# A nanobody against a TACK-group metallopeptidase

A site that mixes hydrophobic and charged side chains poses a double problem: a binder must cover the nonpolar surface while leaving each charge a partner or access to water. This mostly helical site on a metallopeptidase from the TACK group is such a mixture.

Target sequence: MKLVISRDSYFKAYIVYLILNGNVEYALNLLSKYHNISPPRVRVKRVKGCSRALAVYSLRDKTIYIQSGEYYSNPFVILHEYYHHLRNYGGVHRGTEYKADEYALDFINEYRRVVKSLV

Starting nanobody: QVQLVESGGGLVQAGGSLRLSCVVSGSVSRTIRTGWYRQAPGKQRELVAAIAASGYTKYVDSVKGRFTISKDNAKKTVYLQMNSLKPEDTADYFCNLDRLDLLESEVWGQGTQVTVSS

Here is the predicted structure of the unmutated complex.
Amino acid sequence: MKLVISRDSYFKAYIVYLILNGNVEYALNLLSKYHNISPPRVRVKRVKGCSRALAVYSLRDKTIYIQSGEYYSNPFVILHEYYHHLRNYGGVHRGTEYKADEYALDFINEYRRVVKSLV
Amino acid sequence: QVQLVESGGGLVQAGGSLRLSCVVSGSVSRTIRTGWYRQAPGKQRELVAAIAASGYTKYVDSVKGRFTISKDNAKKTVYLQMNSLKPEDTADYFCNLDRLDLLESEVWGQGTQVTVSS
């Protein structure tokens, strides 16, 4: 069986790579350009009442709040919250935590596939 | 370097309860999810429960309603509360940390034995 790495796979892997290396704003700008939407803001700030969550997306100011700086470079956390931005940008009000997790995992799985093919 | 230490296993009568703990040493910042797996003699290792960094939980059907996975981020600890234990829950229980790093993504503990007598 021949494994072919598509352009979409390389793009998703690149997004994950950028986040892992701390280039989150650039990563989300590229991703938002791909989706033809405005990027969300990203801020490291503890949000009162959300102590159980590592991050939270605020629709009011279209901002991803990372509760602690140590999670800023976690692609799963970032892309999970980005899904909420993506789902809400066009006036669609349906997003679930399950779908946000699946969105993030899709990117991470493609990153793992691409990295494995290079070693 | 990340290491996992499980505790809380032991011998318990059917219908009883146990609470397993998995303490992570090292950085948890790259965690995607943490899970409990089990392996009975002569059987393959199977997922029991998992908790994602988002807090979303997932259970194998045979433990739904009886087992609860939870985490304490401050203590870097993941728990498995096991209630209404049955003899078929007898197994070696392993903690697994799925993390994203450039070269290594998975870490396993050494296991803790749970024995449920009838």

All structures and binding effects here are computed, not measured. Numbering runs sequentially along each chain rather than following an antibody scheme.

Initially, the nanobody's first binding loop, CDR1, lies along target Leu20, Glu70 and Asn74, with its Ile32 against target Phe76 and Ile108. CDR2 meets target Phe76 and Asp101, and CDR3 reaches target Ile108 and Arg112. Each variant edits the baseline, the best nanobody so far. Residues belong to the nanobody unless marked as the target's.

## CDR3 and the accompanying loops

For tryptophan in place of Leu100 and tyrosine in place of Ser105, predicted binding is sharply down. Leu100 nestles among target Leu20, Pro75, Ile108, Tyr111 and Arg112, whereas Ser105 only grazes that arginine. The variant cannot be placed reliably on the target. An indole may be too large for the leucine's space, though neither edit is tested alone.

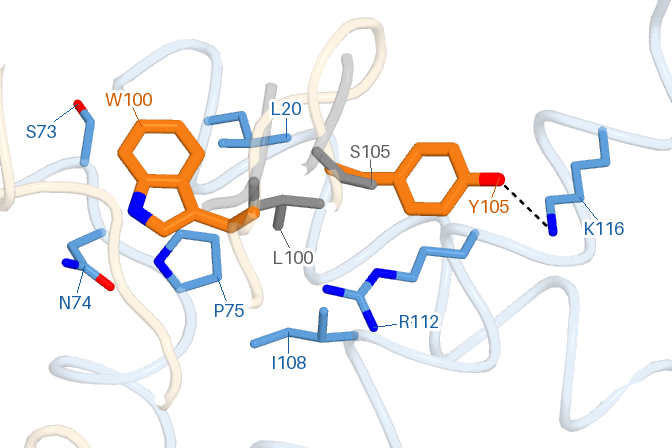
Tryptophan at 100 and tyrosine at 105 near target Leu20, Pro75, Ile108 and Arg112, with old side chains gray, new ones orange and target residues blue. In every panel, a dashed line is a polar contact in that particular model; the text goes by what most predictions agree on, which may be fewer bonds.

Consider leucine in place of Val28, tryptophan in place of Leu100 and valine in place of Leu102, which together greatly worsen modelled binding. Val28 in CDR1 only brushes target Glu70 and Tyr71, and Leu102 is similarly peripheral. Again no dependable arrangement emerges, and the repeated tryptophan is the natural suspect.

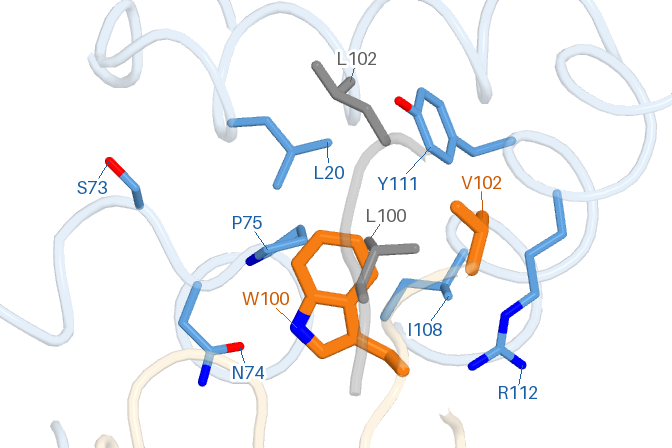
Tryptophan at 100 and valine at 102 near target Leu20, Ile108 and Tyr111.

With glycine in place of Arg30 and phenylalanine in place of Asp98, the computed effect is strongly unfavorable. Arg30 lies against target Leu20 and hydrogen-bonds to its backbone, while Asp98 forms a salt bridge with target Arg112. The new geometry is uncertain, but glycine has no side chain to offer and phenylalanine has no charge.

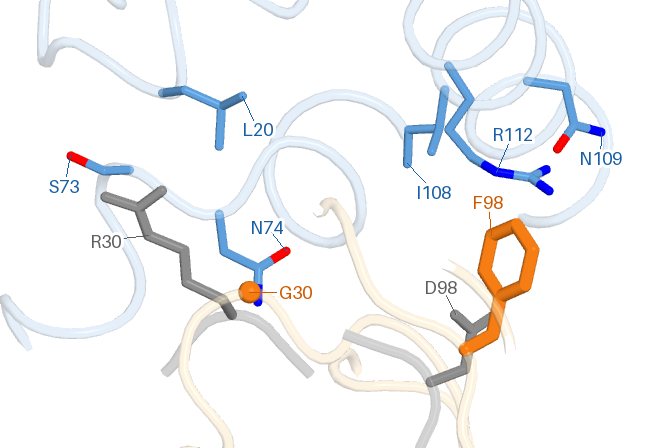
Phenylalanine at 98 and glycine at 30 near target Leu20, Asn74 and Arg112.

A variant with isoleucine in place of Ala52, glycine in place of Asp98 and isoleucine in place of Leu100 is expected to bind far worse than the baseline. Ala52 originally touches target Phe76, and the new contacts are unresolved. Glycine cannot keep the salt bridge, and isoleucine, branching nearer the backbone, may fit the leucine's site poorly.

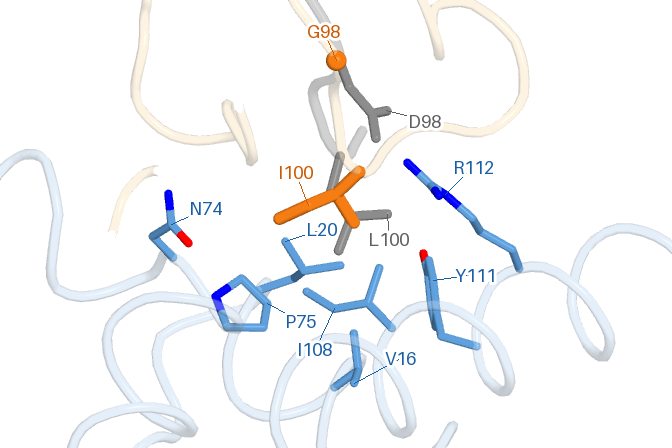
Isoleucine at 100 and glycine at 98 near target Pro75, Ile108 and Arg112.

Isoleucine in place of Tyr56 and glutamine in place of Asp98 shift predicted binding steeply downward. Tyr56 in CDR2 rests against target Tyr98, so the edits remove an aromatic contact along with the charge facing target Arg112. Either loss could matter, and no trustworthy structure separates them.

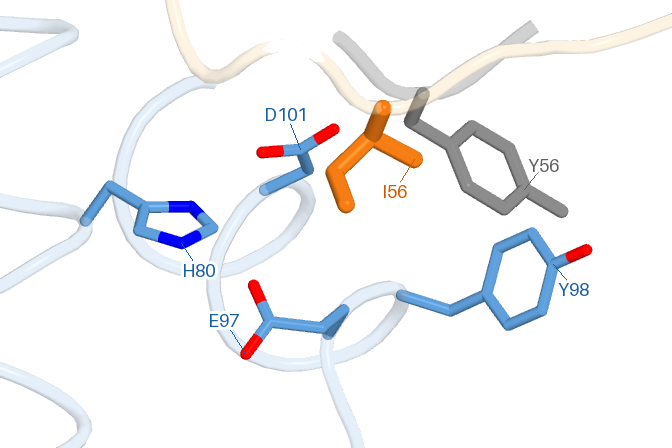
Isoleucine at 56 near target His80, Tyr98 and Asp101.

Owing to valine in place of Arg30, glutamine in place of Thr31 and aspartate in place of Arg99, the modelled complex weakens greatly. Thr31 and Arg99 hydrogen-bond through their backbones to target Asn74 and Arg112, respectively. Such bonds can survive substitution, whereas valine cannot replace the side-chain bond of Arg30. With no settled binding geometry, that explanation remains tentative.

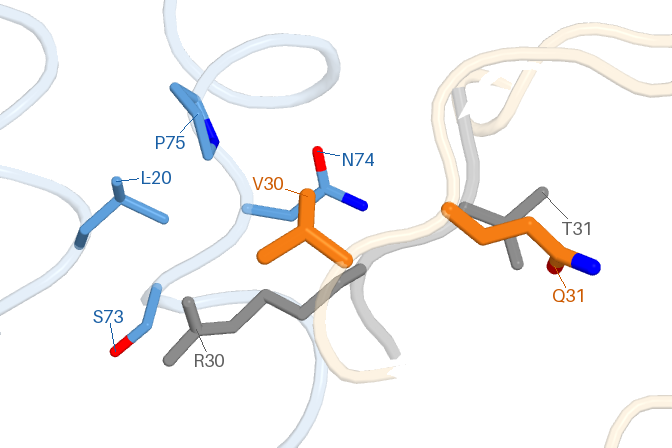
Valine at 30 and glutamine at 31 near target Leu20, Ser73 and Asn74.

For isoleucine in place of Val28, glycine in place of Asp98 and tyrosine in place of Leu100, computed binding is far down. The variant finds no convincing position. It plausibly suffers from both losing the salt bridge and putting a large ring with a polar tip into a largely nonpolar space. The starting design remains the baseline.

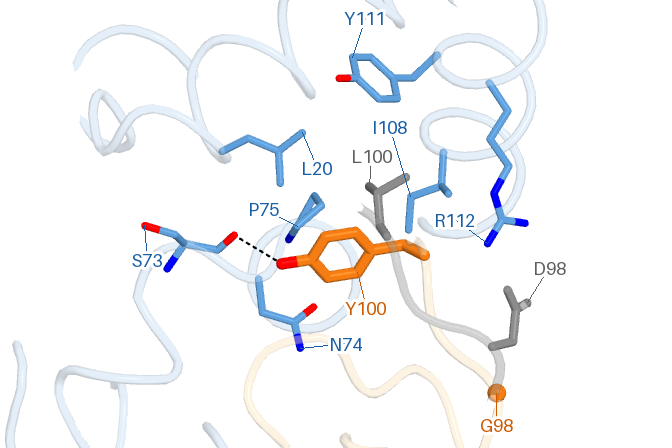
Tyrosine at 100 and glycine at 98 near target Leu20, Ile108 and Arg112.

## Around target Phe76 and Leu20

Consider asparagine in place of Arg30, arginine in place of Ala52 and glycine in place of Ser105, which leave predicted binding about the same. Arg52 keeps contact with target Phe76 and adds salt bridges to target Asp101 and Glu102, while Ser54 also settles against the ring. However, Asn30 loses the hydrogen bond to target Leu20, and Gly105 makes no lasting contact. Gains and losses may cancel, and the edits are not kept.

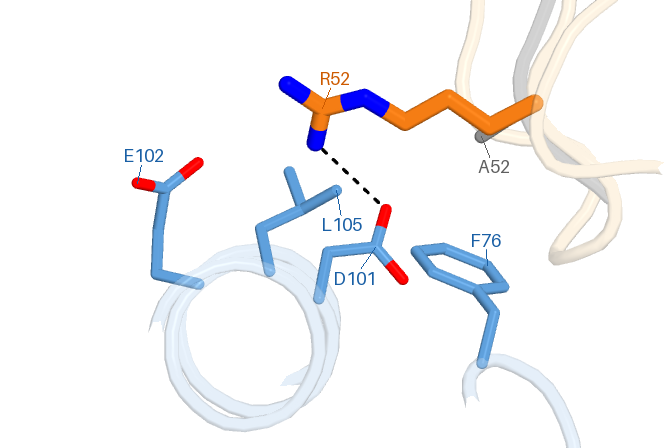
Arginine at 52 near target Phe76, Asp101 and Glu102.

With glutamine in place of Arg30 and lysine in place of Arg99, the expected effect is strongly unfavorable. Lys99 preserves the backbone bond to target Arg112, but Gln30 merely skims target Leu20 and Asn74. This suggests that losing the long arginine at 30 is costly when nothing compensates.

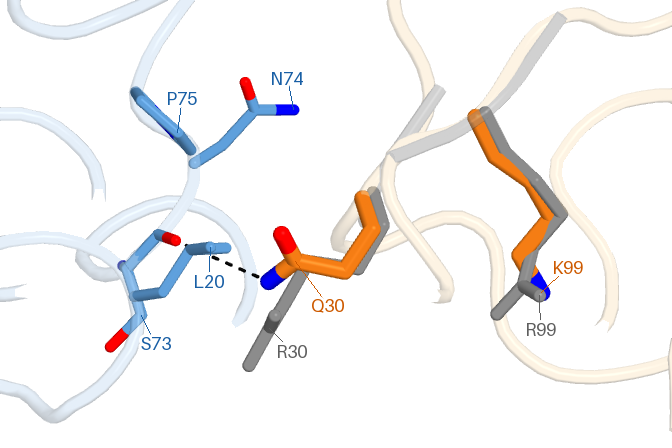
Glutamine at 30 and lysine at 99, shown with target Leu20, Asn74 and Pro75.

A variant with arginine in place of Ala52 and isoleucine in place of Ala53 is predicted to bind better than the baseline. Arg52 again pairs with target Asp101 and Glu102. Where Ala53 reaches only target Phe76, Ile53 also meets target Leu54, Tyr71 and Val77, apparently filling nonpolar space that a methyl group leaves open. Ser54 gains contact with target Phe76, and Val28 gains packing against target Tyr71 and a backbone bond to target Glu70. Both edits enter the baseline.

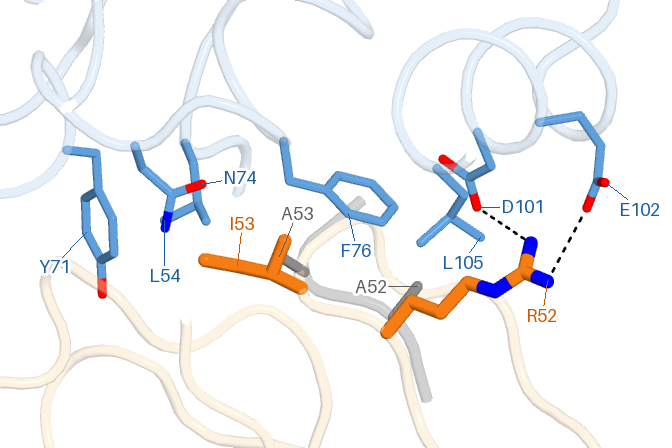
Isoleucine at 53 and arginine at 52 near target Leu54, Tyr71, Phe76, Asp101 and Glu102.

## The flanks at target Glu70, Asn74 and Tyr98

Arginine in place of Val28, methionine in place of Tyr56 and proline in place of Arg99 shift modelled binding far below this baseline. The old residues engage target Glu70 and Tyr71, target Tyr98, and target Arg112, respectively. The new ones cannot be located with confidence. Arginine may be too long for the valine's site, and proline may distort the CDR3 backbone.

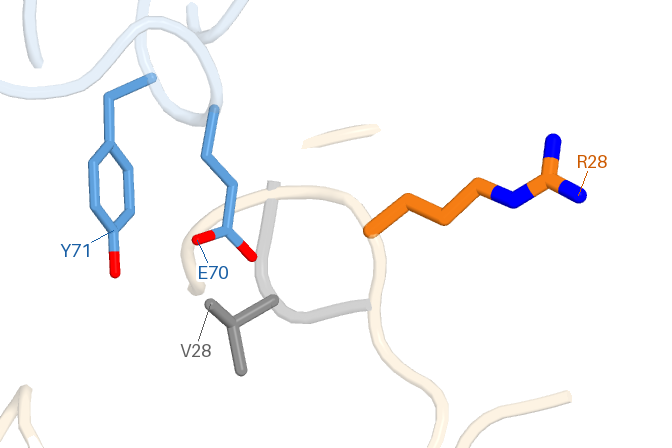
Arginine at 28 near target Glu70 and Tyr71, with the variant laid onto the earlier design's pose.

Owing to arginine in place of Ser29, proline in place of Arg30 and glycine in place of Tyr56, the predicted complex weakens greatly. Arg29 gives up the serine's contacts with target Glu70 and Asn74. Pro30 touches target Leu20 and Asn74 without the former hydrogen bond, and Gly56 leaves target Tyr98. Val28 and framework Asn73 also lose contacts, suggesting a disturbance beyond the edited positions.

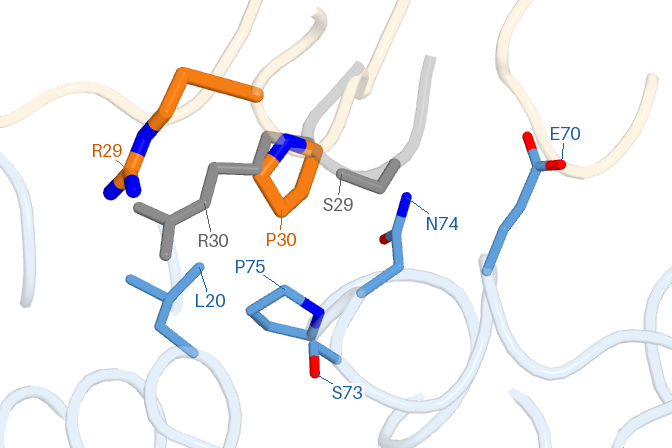
Proline at 30 and arginine at 29, shown with target Leu20, Glu70 and Asn74.

For glutamine in place of Arg33, serine in place of Tyr56 and leucine in place of Arg99, computed binding is down. Gln33 removes a positive charge near target Arg112, Ser56 trades packing against target Tyr98 for a hydrogen bond to target Asp101, and Leu99 keeps its backbone bond. These local changes do not readily explain the decline, though Val28 also loses its bond to target Glu70 and its packing against target Tyr71.

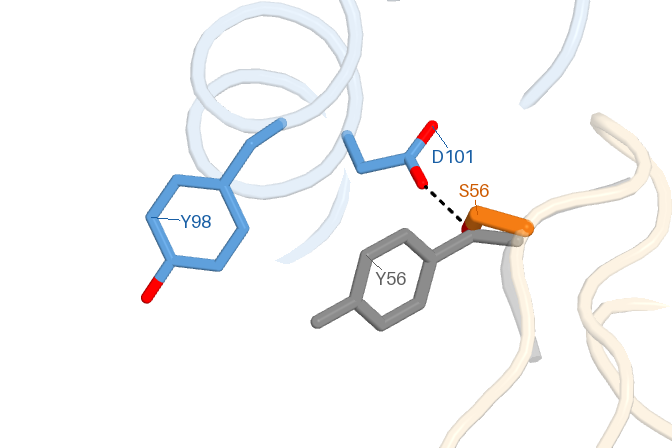
Serine at 56 near target Tyr98 and Asp101.

Consider asparagine in place of Ser27 and isoleucine in place of Ser29, which greatly worsen expected binding. Position 27 loses only a glancing contact with target Glu70, and Ile29 retains the serine's interactions. The damage may be indirect: Val28 loses the same contacts again, and framework Asn73 parts from target Leu54.

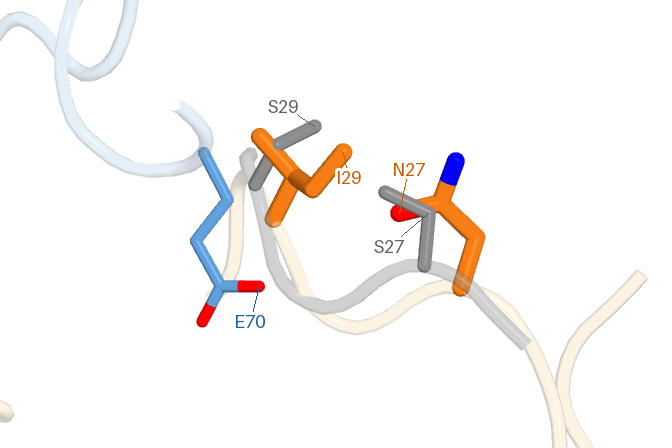
Isoleucine at 29 and asparagine at 27, shown with target Glu70.

With glutamate in place of Ser29, leucine in place of Ile32 and phenylalanine in place of Leu100, the modelled effect is strongly unfavorable. Glu29 keeps its backbone bond but leaves target Glu70, perhaps through charge repulsion. Leu32 exchanges target Ile108 for target Leu105. Phe100 gains target Leu20 and Asn74 but abandons target Tyr111 and Arg112, and Arg52 slips off target Phe76. Shape appears to matter even where hydrophobicity is conserved.

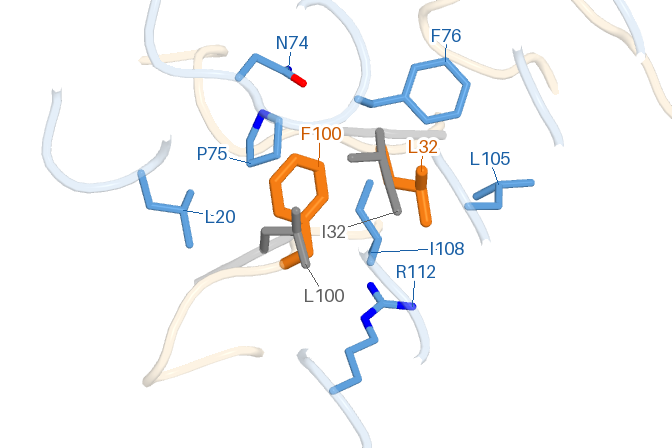
Phenylalanine at 100 and leucine at 32 near target Leu20, Phe76, Leu105 and Ile108.

A variant with isoleucine in place of Thr31, serine in place of Tyr56 and glutamine in place of Glu106 is predicted to bind better than the baseline. Ile31 keeps the backbone bond to target Asn74, Ser56 again swaps target Tyr98 for a bond to target Asp101, and position 106 has no persistent target contact before or after. Arg33 no longer sits close to target Arg112, which may ease repulsion. Yet Ser56 and relief of that repulsion also occur in an earlier variant that fares worse, so the contacts do not explain the gain. Val28 loses its bond to target Glu70 here too, so that bond seems dispensable. All three edits are kept.

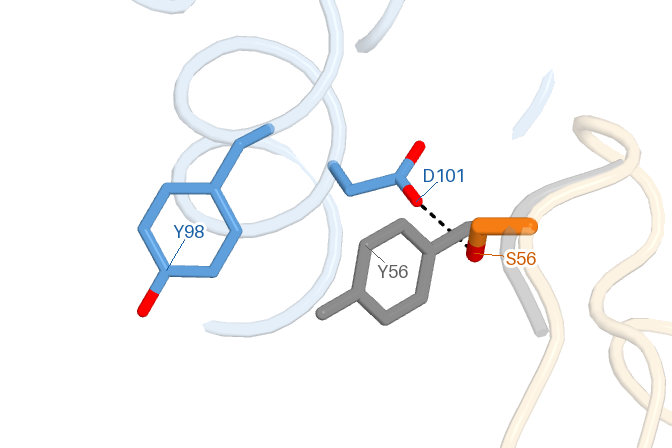
Serine in place of Tyr56, shown with target Tyr98 and Asp101.

## The whole interface

The best design carries Ile31, Arg52, Ile53, Ser56 and Gln106. It is predicted to bind far better than the starting nanobody, and its interface is modelled with confidence.

Final sequence: QVQLVESGGGLVQAGGSLRLSCVVSGSVSRIIRTGWYRQAPGKQRELVAAIRISGSTKYVDSVKGRFTISKDNAKKTVYLQMNSLKPEDTADYFCNLDRLDLLESQVWGQGTQVTVSS

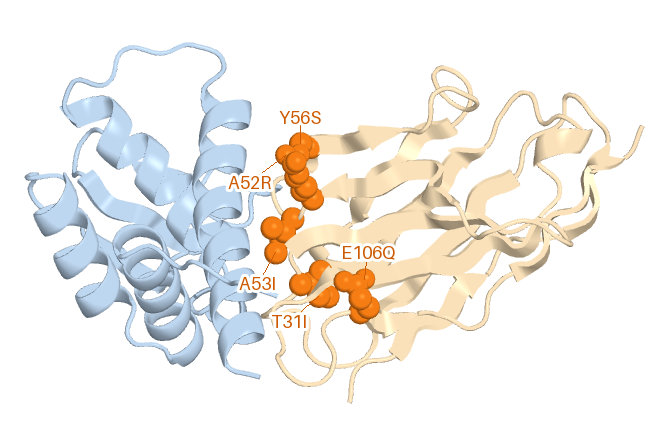
The final complex, with the target pale blue, the nanobody pale orange and side chains that differ from the start as orange spheres.

The predictions favor well-fitted aliphatic side chains on the nonpolar surface: Leu100 against target Leu20, Pro75 and Ile108, Ile32 against target Phe76 and Ile108, and Ile53 among target Leu54, Tyr71, Phe76 and Val77. Around these they favor complementary charges, with Asp98 facing target Arg112 and Arg52 facing target Asp101 and Glu102. Small hydroxyl side chains at 54 and 56 can also bond to target Asp101. In CDR1, they favor keeping Val28 against target Tyr71, Arg30 bonded to target Leu20, and the backbone at 29 and 31 bonded to target Asn74.

They disfavor variants with an aromatic ring at 100, no negative charge at 98, a larger residue at 29 or an uncompensated loss of Arg30. Because every variant combines edits, these preferences are inferences from recurring patterns.